User: The target is the anti-sigma B factor antagonist from Pseudidiomarina aestuarii.

Target sequence: MAATATWSPQEDATVIALSGPLDRNSVPALWQERAKWLAGEGDLTLHLADVEKVDSAGVALLIQAQKILKQQRRTLKLQQANRQLRAIVEVSGVADLLNFND

Starting nanobody, numbered sequentially: EVQLQESGGGLVQAGGSLRLSCAASGSILSTNSVGWYRQAPGKQREVVAVILTSGSTKYVDSVKGRFTISRDNAKNTVYLQMNSLKPEDTAVYYCNVLYLNIDAPDEWGKGTLVTVSS

Structure prediction before any mutation:
């Protein structure tokens, strides 16, 4: 049971997997490392299959990551988002800002 | 310092209705988007309904048409009207501000228990 969120590169260089909770307790530390997991050029895919608990801080992290990439003319794609993440995005009215691409 | 107090929970037969209330100090409920959340035993806390600062309301699919969120700014209170209750609605219900920022406060009330018997 990880109290921290982690990130890992995948075989596809354009894919970063996120694991663990994506909530107000884990997001600040993950965000501090954003220069590392947002690094590179071109579009970035975040694979979320191993993301567990999600709250609005997790959604905020994804929105801010998308803004950074957009300023670099890059697109953020989200794969395998769980039901809780999708629900928060929908009821928060920010679905237009994120690209769910399973 | 936000202090949230949920009330209105109880035991109800399937098909019945309950109205939950959420009170807070100050104007925090009238100036922010506010959500109702629920946590069933052994499950994660999940959002069920939100009233945005615009007044627009949004619901997850499982409660659409049965639940109605509303806000009374004069009383600094947010309500959740729950109709046509089902056993799967059994949970502790919480209200909270919906903050969309990375450093959102992690403060929750005690919640109010809703038990729906079949």
């Amino acid at each position: 049971m990880a109290a921290t969120a982690t990130w890992s590169p995948q075989e596809d260089a354009t894919v970063i997997a996120l694991s663990g909770p994506l909530d107000r307790n884990s997001v600040p530390a993950l965000w501090q490392e954003r220069a590392k997991w947002l690094a590179g050029e071109g579009d970035l895919t975040l694979h979320l299959a191993d993301v567990e608990k999600v709250d609005s801080a997790g959604v905020a992290l994804l929105i801010q990551a998308q803004k950074i990439l957009k300023q670099q003319r890059r697109t953020l794609k989200l794969q395998q988002a769980n039901r809780q993440l999708r629900a928060i995005v929908e009821v928060s009215g920010v679905a237009d800002l994120l690209n769910f691409n399973d | 310092e936000v202090q949230l107090q949920e009330s209105g929970g109880g035991l109800v037969q399937a098909g019945g209705s309950l109205r939950l209330s959420c009170a807070a100090s100050g104007s925090i409920l009238s100036t922010n988007s506010v959500g109702w959340y629920r946590q069933a035993p052994g499950k994660q806390r999940e959002v069920v309904a939100v009233i945005l600062t615009s007044g627009s309301t949004k619901y997850v699919d499982s409660v659409k048409g049965r639940f109605t969120i509303s806000r009374d700014n004069a009383k600094n209170t947010v309500y959740l009207q729950m109709n046509s209750l089902k056993p799967e609605d059994t949970a502790v219900y919480y209200c909270n501000v919906l903050y969309l920022n990375i450093d959102a406060p992690d403060e929750w009330g005690k919640g109010t228990l809703v038990t729906v018997s079949s």

Advisor: All structures and effects here come from computational prediction, and none is confirmed by experiment.

User: The first trial puts valine in place of Leu100, glutamate in place of Pro105 and tyrosine in place of Asp106, all in the binder's CDR3. What happens?

Advisor: Leu100 packs against target Ser56, Val59 and Ser92, while Pro105 grazes target Arg24 and Asp106 forms a salt bridge with it. The modelled interaction gets much weaker, with no reliable placement. Shortening the leucine and removing the charge pair may both contribute.

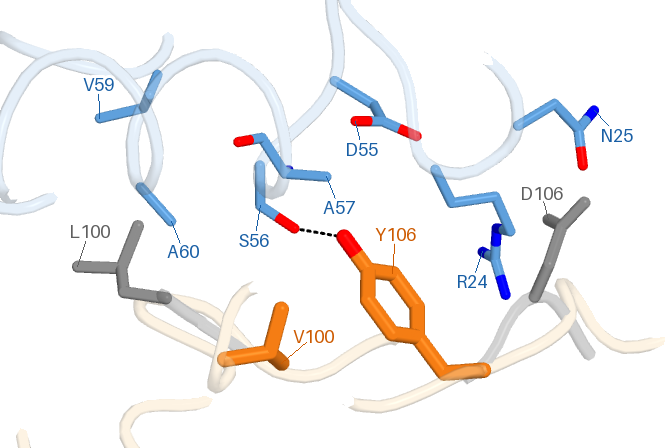
Valine in place of Leu100 and tyrosine in place of Asp106 near target Arg24, Ser56 and Val59, with old side chains gray, new ones orange and target residues blue. The close-ups each come from a single predicted structure, whose polar contacts are dashed; some don't hold up in repeat predictions, and the text doesn't count them.

User: What about proline in place of Val50, glutamate in place of Ile102 and isoleucine in place of Pro105?

Advisor: Val50, in CDR2, touches target Val91, and Pro105 grazes Arg24. Ile102 nestles among target Val27, Trp31, Ala60, Leu61 and Gln64. This variant is far less likely to bind, by the model, and its position is uncertain. That mostly hydrophobic patch probably resists a charge.

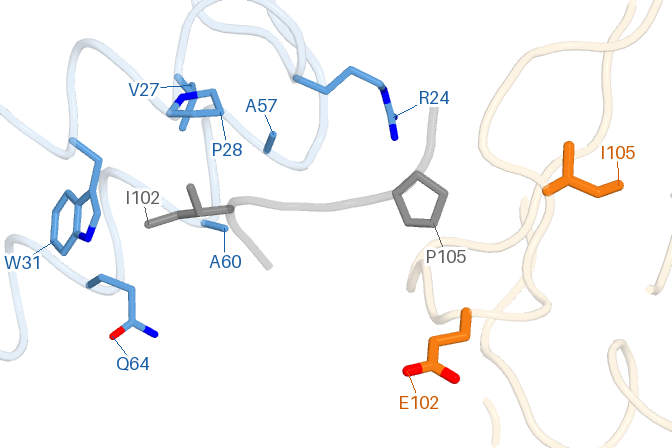
Glutamate in place of Ile102 and isoleucine in place of Pro105, overlaid on the parent pose near target Arg24 and Trp31.

User: And leucine in place of Thr53, arginine in place of Lys58 and proline in place of Ile102?

Advisor: In CDR2, Thr53 has no steady contact and Lys58 lies against target Val91 and Gly93. Ile102 fills the target's Trp31 patch. The set is expected to reduce affinity sharply. No dependable pose emerges, perhaps because proline reaches less far and constrains the loop.

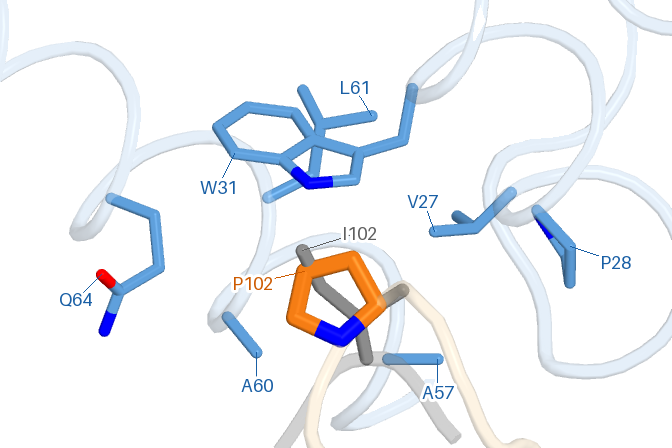
Proline in place of Ile102, near target Val27, Trp31 and Leu61.

User: Next come isoleucine in place of Asn101, threonine in place of Ile102 and asparagine in place of Pro105.

Advisor: Asn101 brushes target Ala57 and Ala60, Ile102 occupies the patch, and Pro105 grazes Arg24. The modelled interaction weakens greatly, leaving the pose unresolved. Threonine keeps isoleucine's branching but may be too small and polar here.

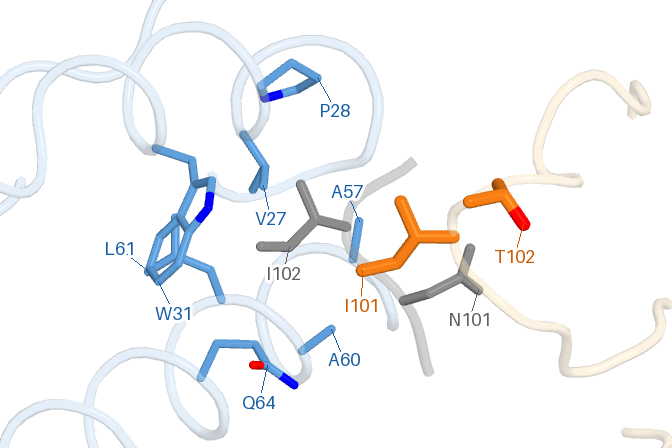
Threonine in place of Ile102 and isoleucine in place of Asn101, overlaid on the parent pose near target Trp31 and Ala60.

User: How about serine in place of Leu98 and glutamate in place of Ala104?

Advisor: In CDR3, Leu98 rests on target Ser92, and Ala104's backbone hydrogen-bonds to target Arg24. Binding becomes much less likely, by the model, with no trustworthy pose. Glutamate could in principle pair with arginine, but lost leucine packing may outweigh any benefit.

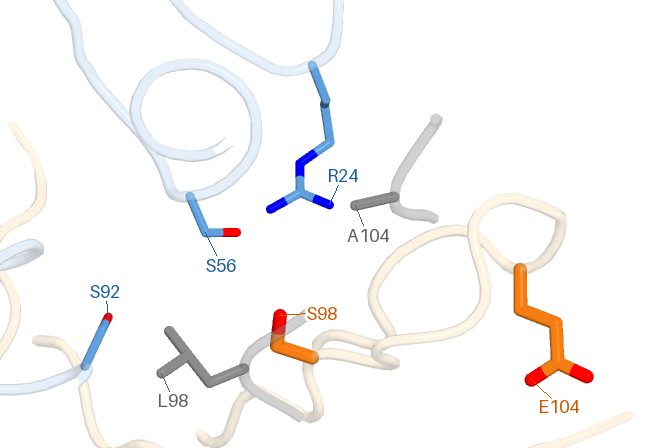
Serine in place of Leu98 and glutamate in place of Ala104, overlaid on the parent pose near target Arg24 and Ser92.

User: What of glutamine in place of Lys58 and serine in place of Asn101?

Advisor: Lys58 meets target Val91 and Gly93, and Asn101 skims Ala57 and Ala60. The pair is expected to enhance affinity, so this becomes the parent sequence. Gln58 retains only Val91, and Ser101 adds a light touch on target Ser56. Binder Leu100 loses Ser56, and Asp106 loses its salt bridge, so the contacts don't explain the gain.

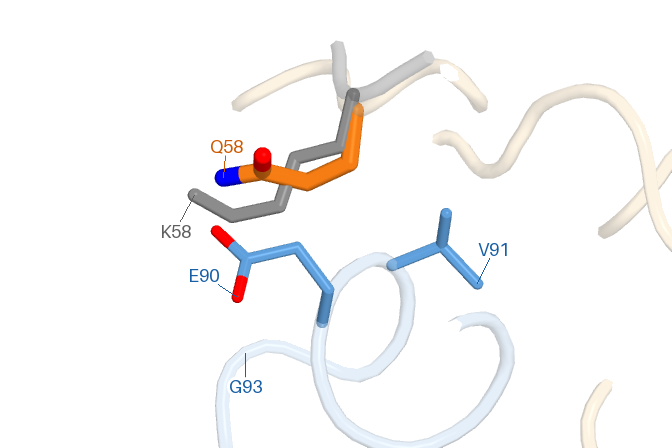
Glutamine in place of Lys58, near target Glu90, Val91 and Gly93.

User: From there, threonine in place of Ile28 and arginine in place of Tyr99?

Advisor: Ile28, in CDR1, has no lasting contact, and Tyr99's backbone hydrogen-bonds to target Ser56. The modelled interaction gets weaker. Thr28 stays clear, Arg99 keeps the bond, and binder Leu100 gains target Ser56 and Val94. However, binder Asp106 now approaches target Asp55, and the like charges may repel.

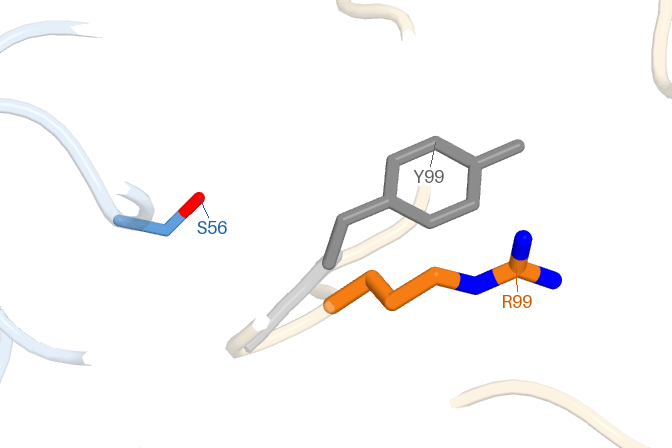
Arginine in place of Tyr99, beside target Ser56.

User: Now arginine in place of Gln58, proline in place of Ile102 and tyrosine in place of Asp103?

Advisor: Gln58 touches target Val91, Ile102 fills the patch, and Asp103 has no steady partner. Expected affinity drops steeply. Arg58 gains a salt bridge to target Glu90, and Tyr103 meets Pro28 and Trp31. But Pro102 loses target Val27 and Leu61, and binder Leu100 loses Val59 and Ser92. The lost packing probably dominates.

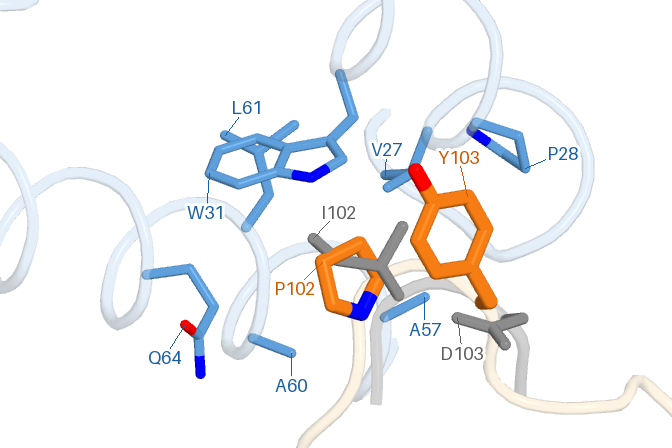
Proline in place of Ile102 and tyrosine in place of Asp103, near target Pro28 and Trp31.

User: Take phenylalanine in place of Leu52, leucine in place of Tyr99 and tyrosine in place of Ser101.

Advisor: Leu52, in CDR2, grazes target Val91 and Ser92, Tyr99 bonds to Ser56, and Ser101 skims Ser56, Ala57 and Ala60. By the model, binding is far less likely, and no clear pose forms. A ring at 101 may crowd that target helix.

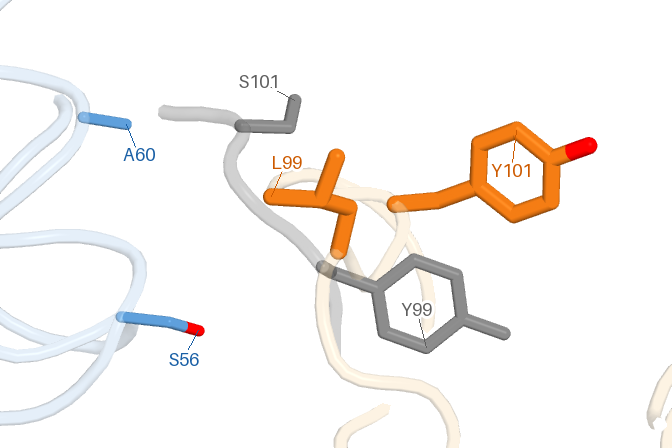
Leucine in place of Tyr99 and tyrosine in place of Ser101, overlaid on the parent pose near target Ser56 and Ala60.

User: What about methionine in place of Ser101, glutamate in place of Pro105 and glutamate in place of Asp106?

Advisor: Ser101 borders that helix. In this parent sequence, Pro105's backbone hydrogen-bonds to target Arg24, and Asp106 leans on it. The modelled interaction is much weaker, without a settled placement. Longer side chains may disturb the loop's fit despite charges that complement arginine.

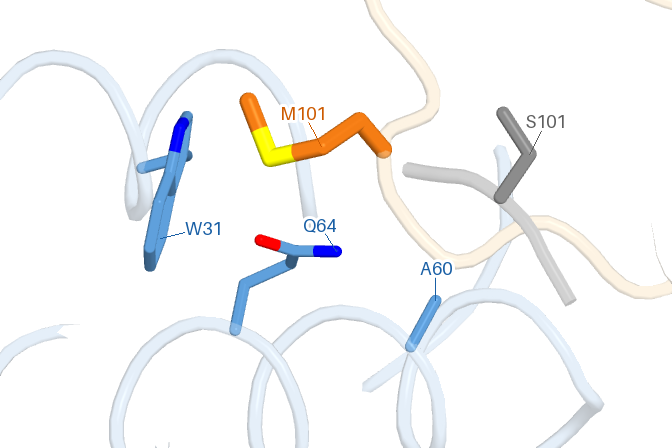
Methionine in place of Ser101, near target Trp31, Ala60 and Gln64.

User: And phenylalanine in place of Tyr59, with phenylalanine in place of Tyr99?

Advisor: Binder Tyr59, in CDR2, brushes target Val91, and Tyr99 bonds to Ser56 through its backbone. The mutations are expected to reduce affinity. Both contacts persist, leaving the decline unexplained, though either lost hydroxyl might support the binder's own structure.

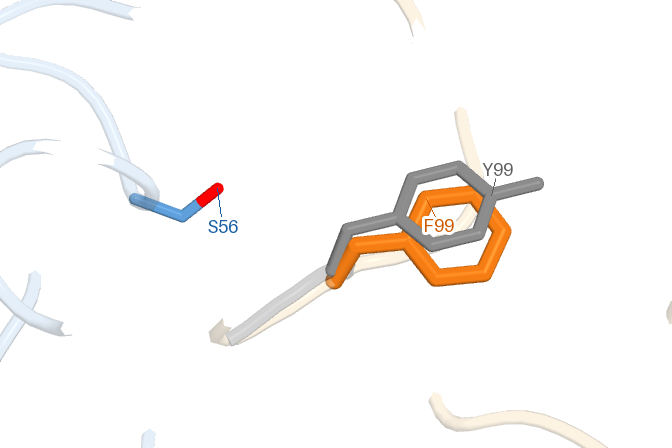
Phenylalanine in place of Tyr99, beside target Ser56.

User: Next, asparagine in place of Val50, aspartate in place of Tyr99 and arginine in place of Ile102.

Advisor: These positions contact target Val91, Ser56 and the Trp31 patch, respectively. The variant is much less likely to bind, by the model, and cannot be placed reliably. Polar or charged groups probably suit the two hydrophobic sites poorly.

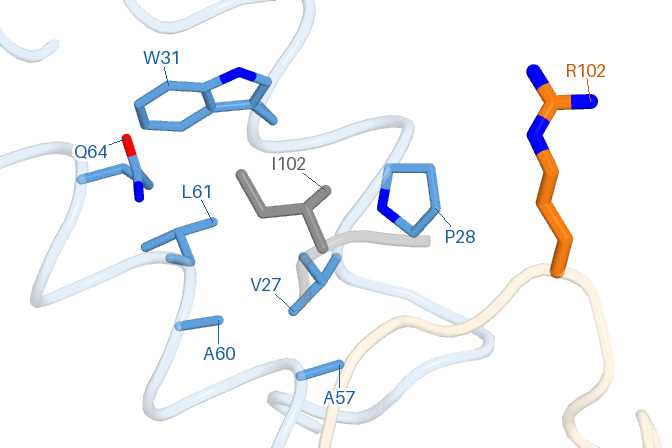
Arginine in place of Ile102, overlaid on the parent pose near target Val27, Trp31 and Leu61.

User: How do phenylalanine in place of Leu100, proline in place of Ser101 and valine in place of Ala104 fare?

Advisor: Leu100 packs against target Val59 and Ser92, Ser101 skims Ala60 and its neighbours, and Ala104 touches Arg24. The modelled interaction weakens sharply, and the pose is uncertain. The ring may fit badly, or proline may distort the loop.

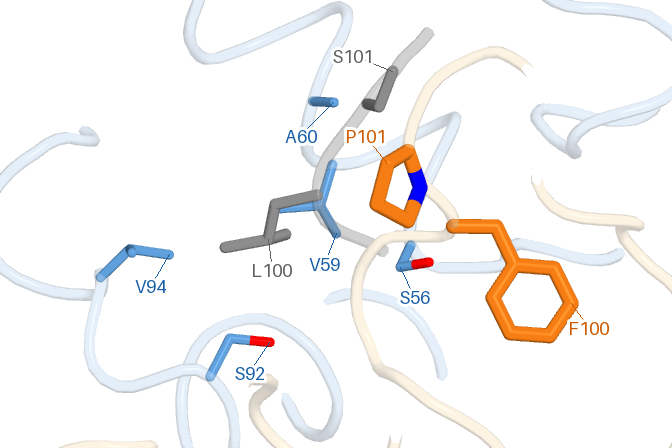
Phenylalanine in place of Leu100 and proline in place of Ser101, overlaid on the parent pose near target Val59 and Ser92.

User: What about asparagine in place of Leu52, threonine in place of Gln58 and tyrosine in place of Leu100?

Advisor: Leu52 and Gln58 border target Val91, while Leu100 sits between Val59 and Ser92. A large loss of affinity is expected, with no convincing pose. Position 100 may need leucine's shape, though the CDR2 mutations could share the blame.

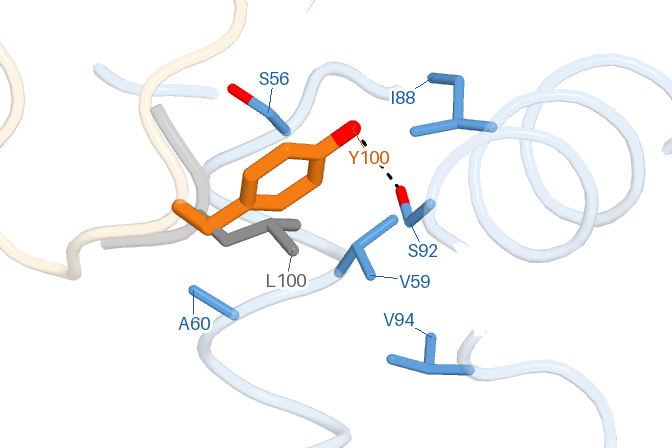
Tyrosine in place of Leu100, near target Val59, Ile88 and Ser92.

User: And proline in place of Tyr99, methionine in place of Ile102 and leucine in place of Asp106?

Advisor: The originals meet target Ser56, the Trp31 patch and Arg24, respectively. Binding is far less likely, by the model, and placement is unreliable. Proline cannot donate a backbone hydrogen bond, and methionine, though hydrophobic, lacks isoleucine's compact shape. Either might matter.

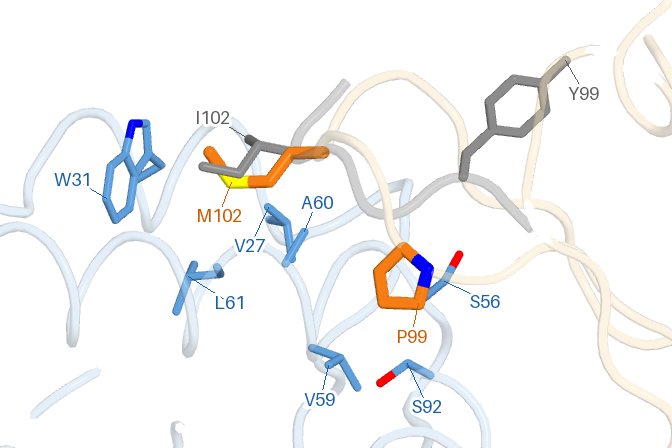
Methionine in place of Ile102 and proline in place of Tyr99, near target Trp31 and Ser56.

User: Now tyrosine in place of Gln58 and threonine in place of Tyr99?

Advisor: Gln58 rests on target Val91, and Tyr99's backbone bonds to Ser56. The modelled interaction gets far weaker, with no dependable pose. Every variant replacing Tyr99 has declined, hinting that its side chain supports the loop, but none isolates it.

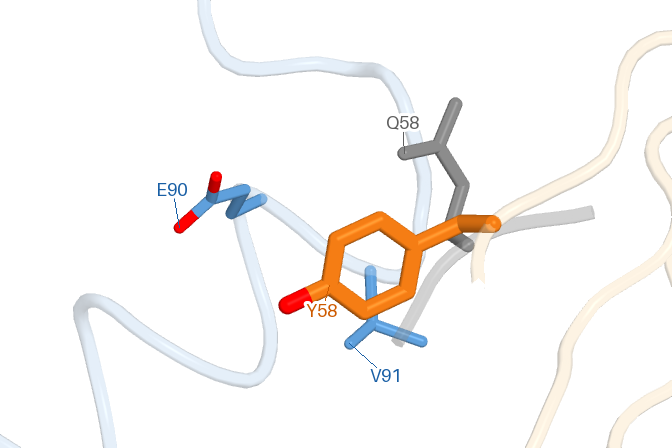
Tyrosine in place of Gln58, near target Glu90 and Val91.

User: What of alanine in place of Ser33, histidine in place of Leu52 and arginine in place of Gln58?

Advisor: Ser33, in CDR1, has no stable contact, Leu52 grazes target Val91 and Ser92, and Gln58 touches Val91. This variant is more likely to bind, by the model, and becomes the parent sequence. His52 hydrogen-bonds to Val91's backbone and packs against Ser92. Arg58 forms a salt bridge with target Glu90 while covering Val91 and Gly93. Ala33 stays clear, and binder Leu100 trades target Ser92 for Ile63. The new polar pairings plausibly help, this time with Ile102 intact.

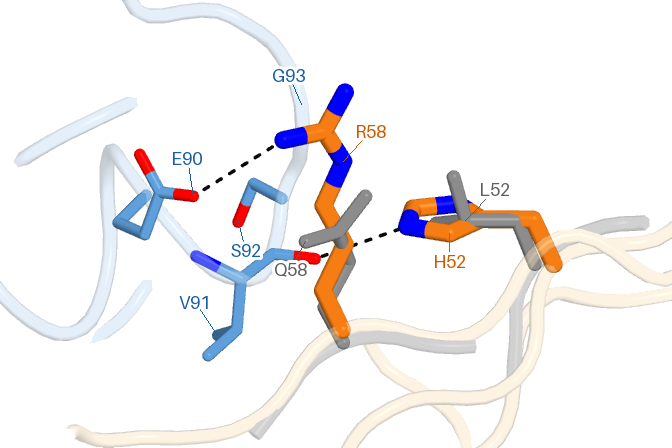
Arginine in place of Gln58 and histidine in place of Leu52, near target Glu90, Val91 and Ser92.

User: Then methionine in place of Leu98, valine in place of Ala104 and alanine in place of Pro105?

Advisor: Leu98 touches target Ser92, Ala104 leans on Arg24, and Pro105's backbone bonds to that arginine. The modelled interaction gets stronger, and all three carry forward. Met98 brushes target Ser56, Ile88 and Ser92, Val104 grazes Arg24, and Ala105 packs against it. The backbones of binder Ser101 and Ile102 now hydrogen-bond to Arg24, although Tyr99's bond, Asp106's Arg24 contact and framework Gln44's contact with target Lys53 disappear. The loop may be settling better around the arginine.

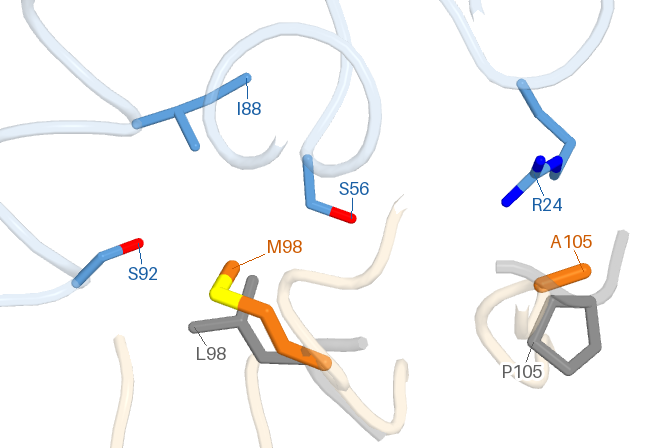
Methionine in place of Leu98 and alanine in place of Pro105, near target Arg24 and Ser92.

User: And proline in place of Leu100, lysine in place of Ser101 and valine in place of Ile102?

Advisor: Leu100 contacts target Ser56, Val59 and Ser92. Ser101 and Ile102 bond to Arg24, and Ile102 fills the patch. These mutations are expected to reduce affinity greatly. The pose shifts: Pro100 moves to target Arg24 and Ala57, Lys101 has no steady partner, and Val102 loses Gln64. Both backbone bonds vanish, and new contacts elsewhere apparently cannot compensate.

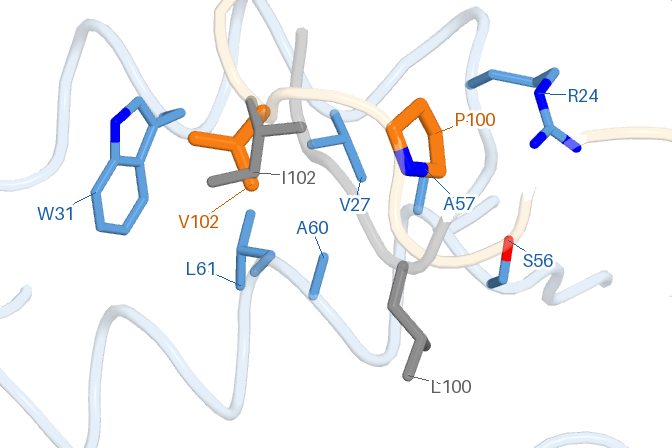
Valine in place of Ile102 and proline in place of Leu100, near target Arg24, Trp31 and Ala57.

User: Which design is best overall?

Advisor: The one carrying Ala33, His52, Arg58, Met98, Ser101, Val104 and Ala105. Its modelled interaction is far stronger than the start's, with a confidently predicted interface.

Final sequence: EVQLQESGGGLVQAGGSLRLSCAASGSILSTNAVGWYRQAPGKQREVVAVIHTSGSTRYVDSVKGRFTISRDNAKNTVYLQMNSLKPEDTAVYYCNVMYLSIDVADEWGKGTLVTVSS

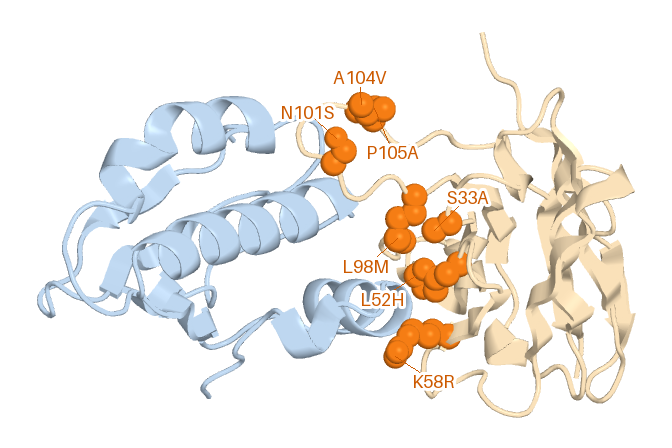
The final complex, with the target pale blue, the binder pale orange and mutated side chains as orange spheres.

User: What does this target want from a binder?

Advisor: The predictions favor two aliphatic CDR3 anchors: Ile102 in the target's Val27, Trp31 and Leu61 patch, and Leu100 against Val59 and Ser92. They also favor a small residue at 101, tyrosine at 99, and a loop offering backbone hydrogen bonds to target Arg24, with Asp106 bonding to Ser56.

Around target Val91, they favor hydrophobic packing from binder Val47 and Val50, a hydrogen-bond donor such as His52, and positive Arg58 facing target Glu90. Framework Arg45 adds a backbone bond to target Gln84.

They argue against charging, shrinking or reshaping the anchors, adding bulk at 101, and placing proline at positions 99 to 102. Because every trial combines mutations, each single-position preference remains an inference.